The binder, an antibody Fv, covers a patch of helix, strand and loop on a plasmid stabilization system protein from Verrucomicrobiota, where hydrophobic side chains lie beside several arginines. All structures and effects described here are model predictions, untested by experiment.

The target sequence is MGGYEVFMHLTVLESVPKSGAQRQRIMNFIRSLREKPDTPGDFLDKDTSLRVRQVKIVGDYAITYWVDAPVKAVMVVDVRLADN

The starting design is VH: DVQLQESGPSLVKPSQTLSLTCSVTGDSINNHFWSWIRKFPGNRLEYMGYVDKDGMEFYNPSLKSRISITRDTSKNQYYLDLNSVTTEDTATYYCANVSLEYWGQGTLVTVSA VL: DIVLTQSPATLSVTPGNSVSLSCRASQSVENILHWYQQKSHESPRLLIKYATTLESGIPSRFRGRGRGTRFRLSINSVETEDFGMYFCQQGYEPPFTFGGGTKLEIK

Predicted starting complex, target first:
Amino acid sequence: MGGYEVFMHLTVLESVPKSGAQRQRIMNFIRSLREKPDTPGDFLDKDTSLRVRQVKIVGDYAITYWVDAPVKAVMVVDVRLADN
Amino acid sequence: DVQLQESGPSLVKPSQTLSLTCSVTGDSINNHFWSWIRKFPGNRLEYMGYVDKDGMEFYNPSLKSRISITRDTSKNQYYLDLNSVTTEDTATYYCANVSLEYWGQGTLVTVSA
Amino acid sequence: DIVLTQSPATLSVTPGNSVSLSCRASQSVENILHWYQQKSHESPRLLIKYATTLESGIPSRFRGRGRGTRFRLSINSVETEDFGMYFCQQGYEPPFTFGGGTKLEIK
């Protein structure tokens, strides 16, 4: 079970909470994708290119990601307040 | 307002380790991801990597295992270590937050025998 | 790594005229493309984030456009303070690479 690399869009690096328990939970979840890239989200989303993405709710935040299995990478593409 | 200032040697000999400090004022270093960028002679910019307080880091593969970015929250500083330098590492080094809104003034480091 | 190719390398312009600078990515970066200005002996300054969003404090004569692989920075009615280097940068995947730059100089 070689770990996957987790890459974050710059938007994600800018959008995670600066501190506090919610930041910790979000970053712990993102790190966990290194070892468990197939973690199912709570629901699916599609972008304009029709790529299916996982959405996981962590605290008050929605985290959007997808798995690029051929290159053993998880792309984290969005972090935003849920219901926004 | 957030301000960043690089410090360290201006001259390093080949094969040595280049070590720089970024001092941050106006905000806690724990509130952002922090980066190092360098500008070579001839105006080419290279993104070197980033680090945060929770151990999520990225190092440019072009630098392989030569690079380390570390932090000291008690001093509100973060650091660049670049091992085994050559003259090709001569550049102006900048610290910045990851979104590159805040930049230090830059420090020229020359690698020469 | 995602390669960003900027053109032209140098652009000579008389103040008052308008210019357009190009940045082309080797693969789609969606809208995660940023523009910076660097004047001699200064640090880079963020102008445009996410292809089109003007950074606070940047004059409205600067305009960014593009998505995917082709991006442009326009400066309407260039002023003497605008001369210097311009770089694009992608934030789609690390390393967050830069273009080779365009030098804007007085004609």

Numbering is sequential along each chain. Binder residues carry HC (heavy chain) or LC (light chain), and residues without a prefix are the target's. At the outset, the target's helical L10 and L13 meet side chains from both binder chains. CDR-H2 faces M27, R23, R31 and R34, while CDR-L3 runs alongside F7, H9 and L10.

For HC M56K with LC G91S, the predicted call is worse than the starting design. HC M56, in CDR-H2, lies against M8, M27, R31 and R34, and LC G91, in CDR-L3, makes a backbone hydrogen bond with L10. The variant cannot be placed reliably. A lysine beside arginines is a plausible problem, but the serine could also contribute.

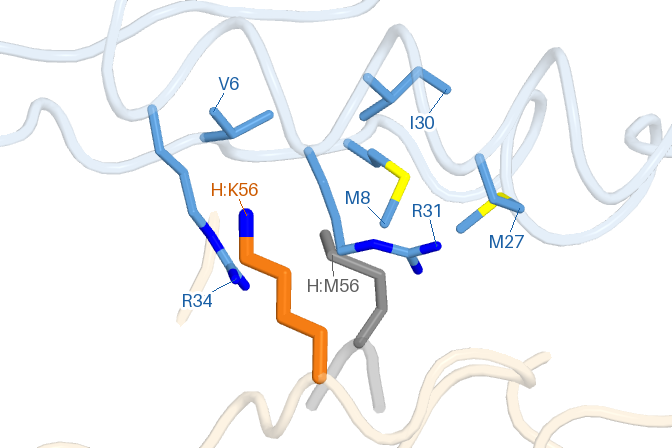
HC M56K, laid onto the earlier pose near M8, M27, R31 and R34, with the old side chain gray, the new one orange and target residues blue. These views use one predicted model apiece and draw its polar contacts as dashes; the description keeps to bonds found in a majority of the models.

Carrying HC G55W and LC E93I, the binder is predicted to bind better, and this becomes the working design. The CDR-H2 glycine has no steady contact, and the tryptophan only grazes R34. In CDR-L3, the glutamate brushes M75, while the isoleucine holds no consistent contact in this model. These contacts do not explain the gain.

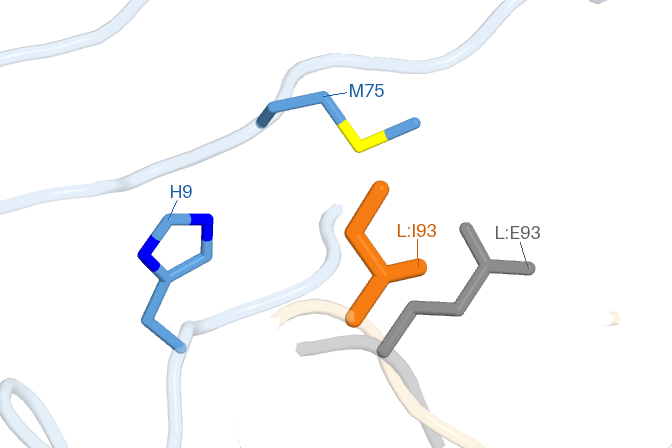
LC E93I, with H9 and M75.

The variant with HC W55Q and LC I32W is expected to bind far less tightly than the working design. HC W55 skims R34, and LC I32, in CDR-L1, sits lightly against H9, L10 and T11. No dependable pose remains. The new tryptophan may crowd that stretch, or the lost one may matter more than its contact suggests.

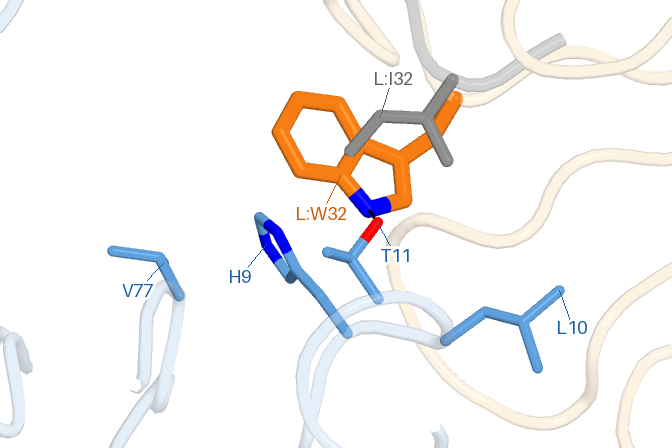
LC I32W, with H9, L10, T11 and V77.

Replacing HC Y50D and HC S99T together brings a large predicted impairment. The CDR-H2 tyrosine covers L13 and the CDR-H3 serine rests against E14, but the variant's placement is uncertain. Trading an aromatic ring for a charge beside a leucine is the likelier culprit.

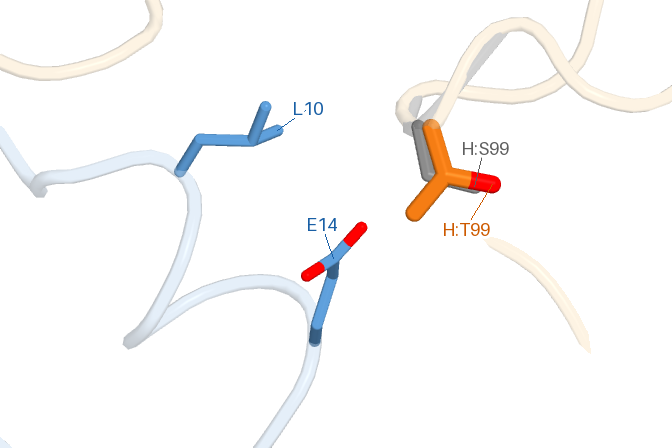
HC S99T, laid onto the earlier pose, with L10 and E14.

The modelled consequence of HC M56F with HC S99D is weakened binding. The phenylalanine keeps the methionine's contacts with M8, M27 and R31 and adds I30. The aspartate, however, puts a negative charge close to E14, where serine sits comfortably. Repulsion may outweigh the added packing, though the ring could also fit less well.

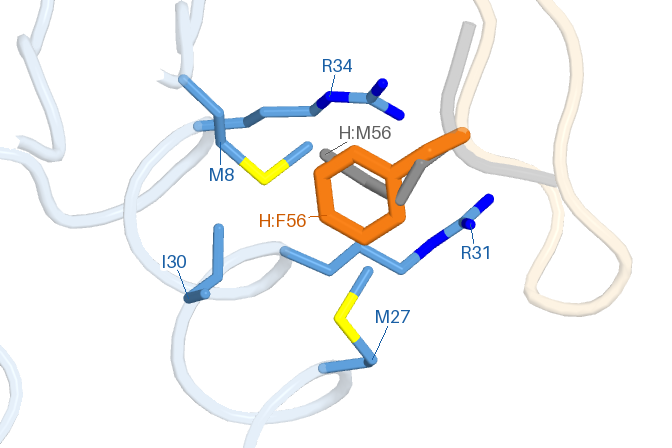
HC M56F, with M8, M27, I30, R31 and R34.

HC K53D with LC G91W also comes out worse in the prediction. The CDR-H2 aspartate exchanges the lysine's like-charge approach to R23 for a salt bridge with R31. The tryptophan packs against H9 and L10, but the glycine's backbone bond is gone. LC F96 also loses L10 and L13, and HC D54 its bridge to R23, so the new contacts seem to cost established ones.

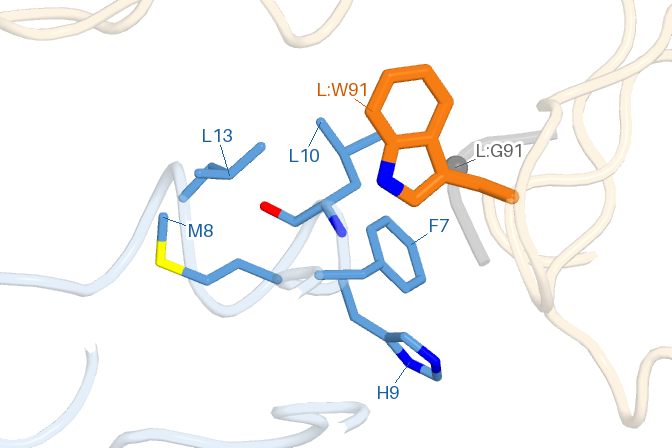
LC G91W, with F7, M8, H9, L10 and L13.

With HC E57D and LC Y50T, computed binding improves, and both replacements join the working design. The shorter CDR-H2 acid gives up a glancing contact with R34. In CDR-L2, the tyrosine packs against T11 and hydrogen-bonds to E14, whereas threonine only brushes T11. HC V98 and LC H34 also lose L10, so the contacts leave the improvement unexplained.

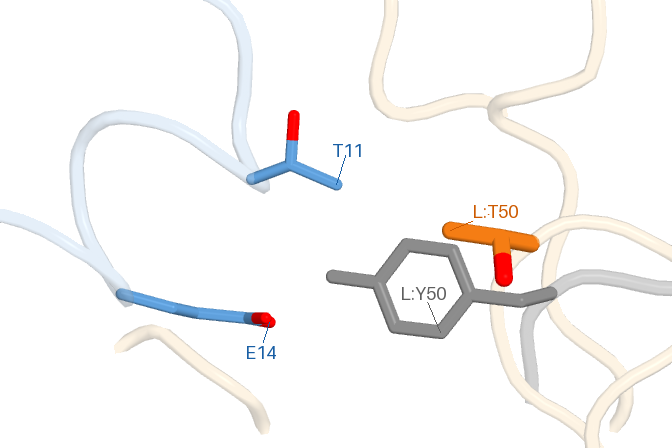
LC Y50T, with T11 and E14.

The HC W55F, HC S99W variant is predicted to bind less tightly. Phenylalanine grazes R31 and R34 much as tryptophan does. At HC 99, where serine meets only E14, the indole reaches L10, T11 and E14 and hydrogen-bonds to the glutamate. The larger footprint does not account for the loss, which could come from either replacement.

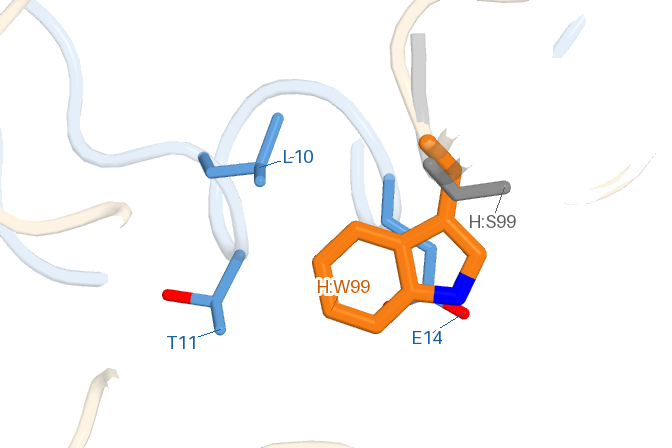
HC S99W, with L10, T11 and E14.

Changing CDR-L3 by LC I93T and LC F96R severely impairs modelled binding. LC I93 now packs against F7 and M75, which threonine hardly reaches. Arginine contacts F7 and bonds to the M8 backbone, but abandons the phenylalanine's hold on H9, L10 and L13. The LC G91 backbone bond also disappears. A charged group probably substitutes poorly for a ring against these leucines.

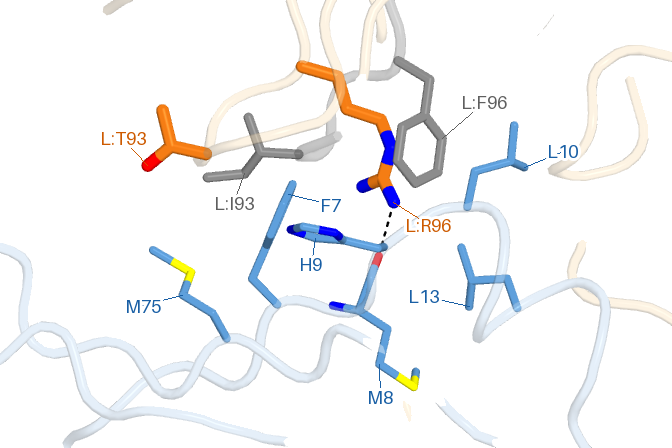
LC F96R and LC I93T, with F7, M8, H9, L10, L13 and M75.

HC Y50W with HC S99E strengthens predicted binding, and both are carried forward. Tryptophan keeps the tyrosine's contact with L13 and may cover it more fully. Glutamate only skims L10 and E14, where serine packs against E14. Its longer side chain might hold the charge clear of E14 as aspartate does not, but neither replacement is isolated here.

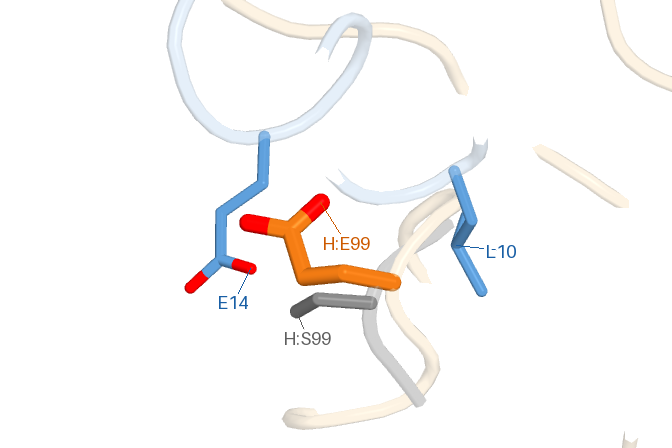
HC S99E, with L10 and E14.

For HC H32V with LC F96Y, the prediction is far worse. In CDR-H1, the histidine packs against K18 and makes a backbone hydrogen bond with it, and valine keeps only the packing. Tyrosine retains L10 and L13 and bonds to the M8 backbone, but loses H9. The missing K18 bond or an awkwardly placed hydroxyl could be responsible.

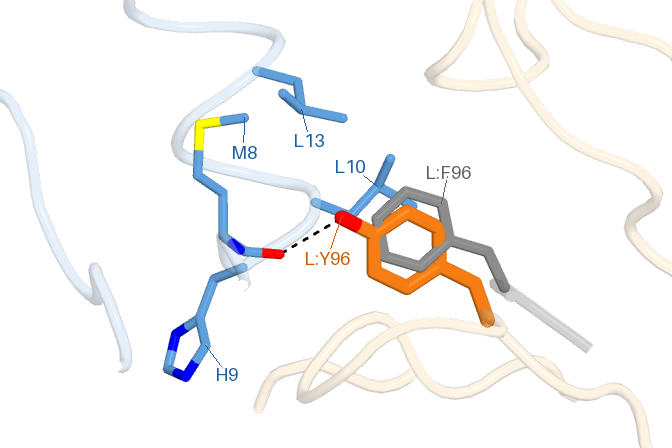
LC F96Y, with M8, H9, L10 and L13.

Carrying LC Y92L and LC F96L, the binder is greatly impaired in computed binding. LC Y92 holds H9 through packing and a backbone hydrogen bond, and LC F96 spans H9, L10 and L13. With two leucines the model finds no convincing pose, suggesting that hydrophobicity alone cannot stand in for the shape of these rings.

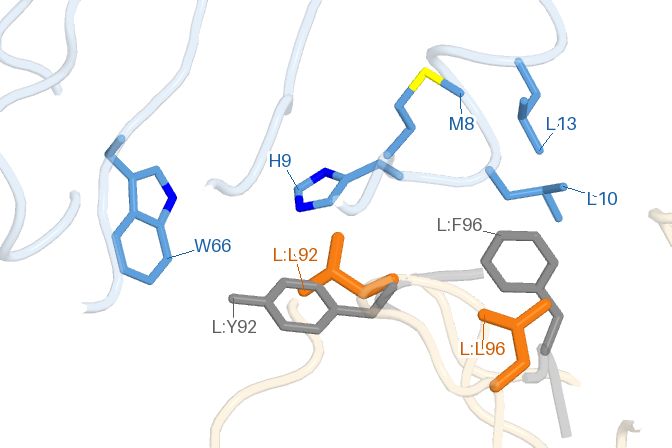
LC Y92L and LC F96L, with M8, H9, L10, L13 and W66.

The variant with HC W55G and HC E99S, both returns to starting residues, is predicted to bind much less tightly. Glycine drops the light contacts with R31 and R34, while serine settles back against E14. Elsewhere, HC H32 loses its K18 backbone bond, HC F33 loses V16 and HC D54 loses M27. At least one of the two replaced residues seems to matter, perhaps by positioning the heavy-chain loops.

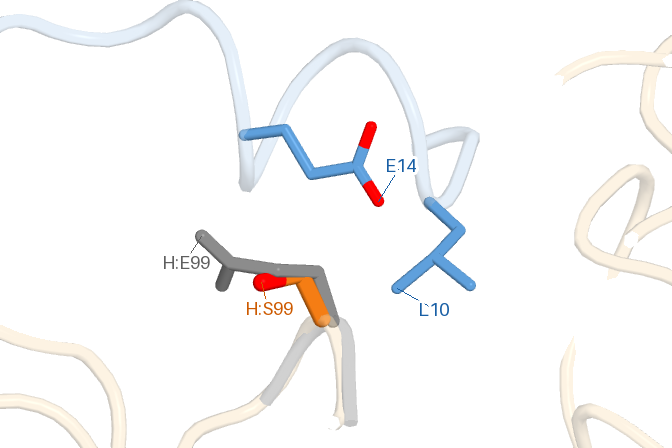
HC E99S, with L10 and E14.

What follows from HC M56D with LC I93L is a steep predicted loss. Leucine preserves the isoleucine's contacts with F7 and M75. Aspartate forms a salt bridge with R34 but surrenders the methionine's packing across V6, M8, M27, R31 and R34, and CDR-H1 lets go of K18 and V16. This points to a site that needs nonpolar bulk despite its arginine rim.

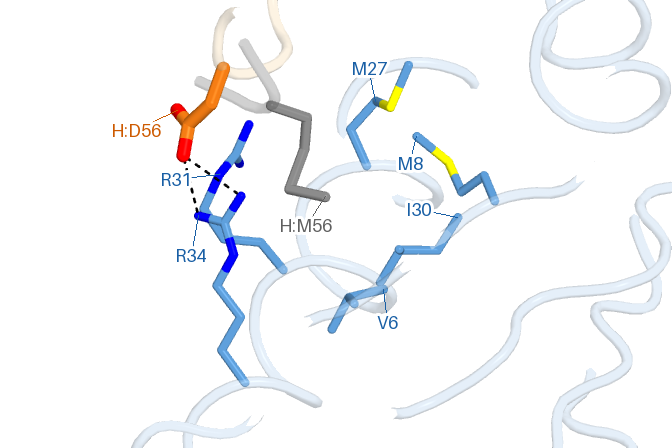
HC M56D, with V6, M8, M27, I30, R31 and R34.

HC W55E with LC P94I markedly weakens modelled binding. Glutamate replaces the tryptophan's glancing contacts with a backbone hydrogen bond to R34. Isoleucine meets F7 as proline does, yet neighbouring LC I93 loses F7 and M75, and the HC H32 bond to K18 goes too. Proline may hold CDR-L3 in shape, although losing the tryptophan could matter as much.

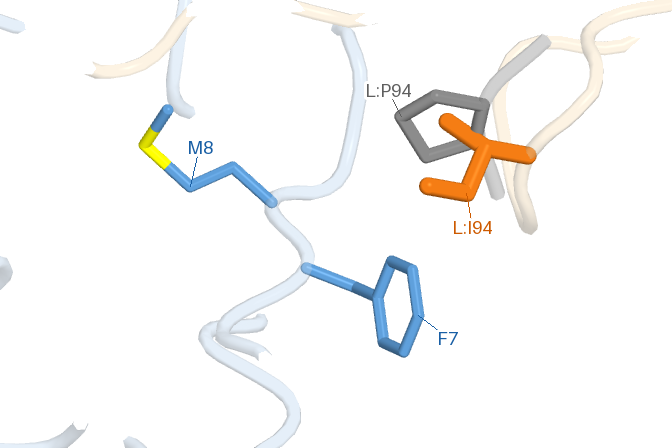
LC P94I, with F7 and M8.

For HC D52I with LC P94T, the predicted call is again far worse. The CDR-H2 aspartate's salt bridge with R23 gives way to packing against M27, while threonine keeps the proline's contact with F7. CDR-H1 loses K18 and V16. The missing charge pair is a reasonable suspect, as is a looser CDR-L3.

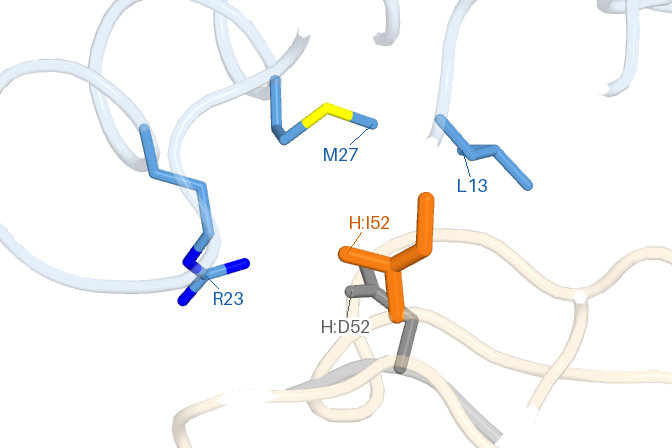
HC D52I, with L13, R23 and M27.

The best design overall carries HC Y50W, HC G55W, HC E57D, HC S99E, LC Y50T and LC E93I. It is predicted to bind far better than the start, with a confidently modelled interface.

Its sequence is VH: DVQLQESGPSLVKPSQTLSLTCSVTGDSINNHFWSWIRKFPGNRLEYMGWVDKDWMDFYNPSLKSRISITRDTSKNQYYLDLNSVTTEDTATYYCANVELEYWGQGTLVTVSA VL: DIVLTQSPATLSVTPGNSVSLSCRASQSVENILHWYQQKSHESPRLLIKTATTLESGIPSRFRGRGRGTRFRLSINSVETEDFGMYFCQQGYIPPFTFGGGTKLEIK

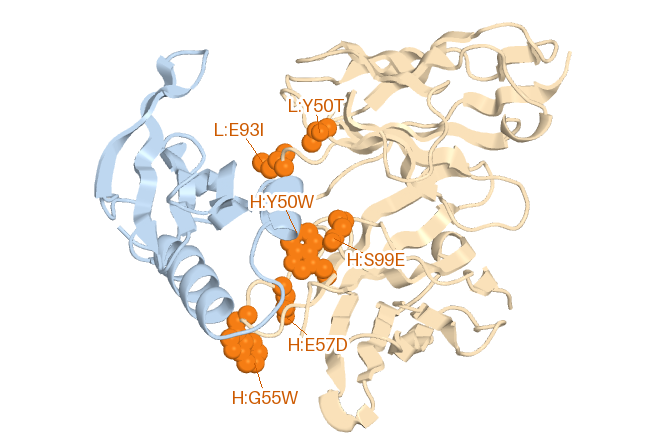
The whole final complex, with the target pale blue, the binder pale orange and side chains that differ from the start as orange spheres.

Since the replacements come in pairs, preferences at single positions remain inferences. The predictions favor nonpolar cover over the target's L10 and L13, from phenylalanine at LC 96 and aromatic rings at HC 33 and HC 50. They favor a flexible methionine at HC 56 across V6, M8 and M27, and LC I93 and LC P94 against F7. H9 is held by LC Y92 and the modestly sized LC I32, and glycine at LC 91 keeps a backbone bond to L10.

Around this centre, the favored design pairs the acids HC D52 and HC D54 with R23, pairs framework LC K49 with E14, and keeps the HC H32 backbone bond to K18. It also retains HC W55 and HC E99, despite their slight contacts. The predictions argue against charge at HC 50, HC 56 or LC 96, extra bulk at LC 32 or LC 91, and any new salt bridge or hydrogen bond gained at the expense of the central hydrophobic packing.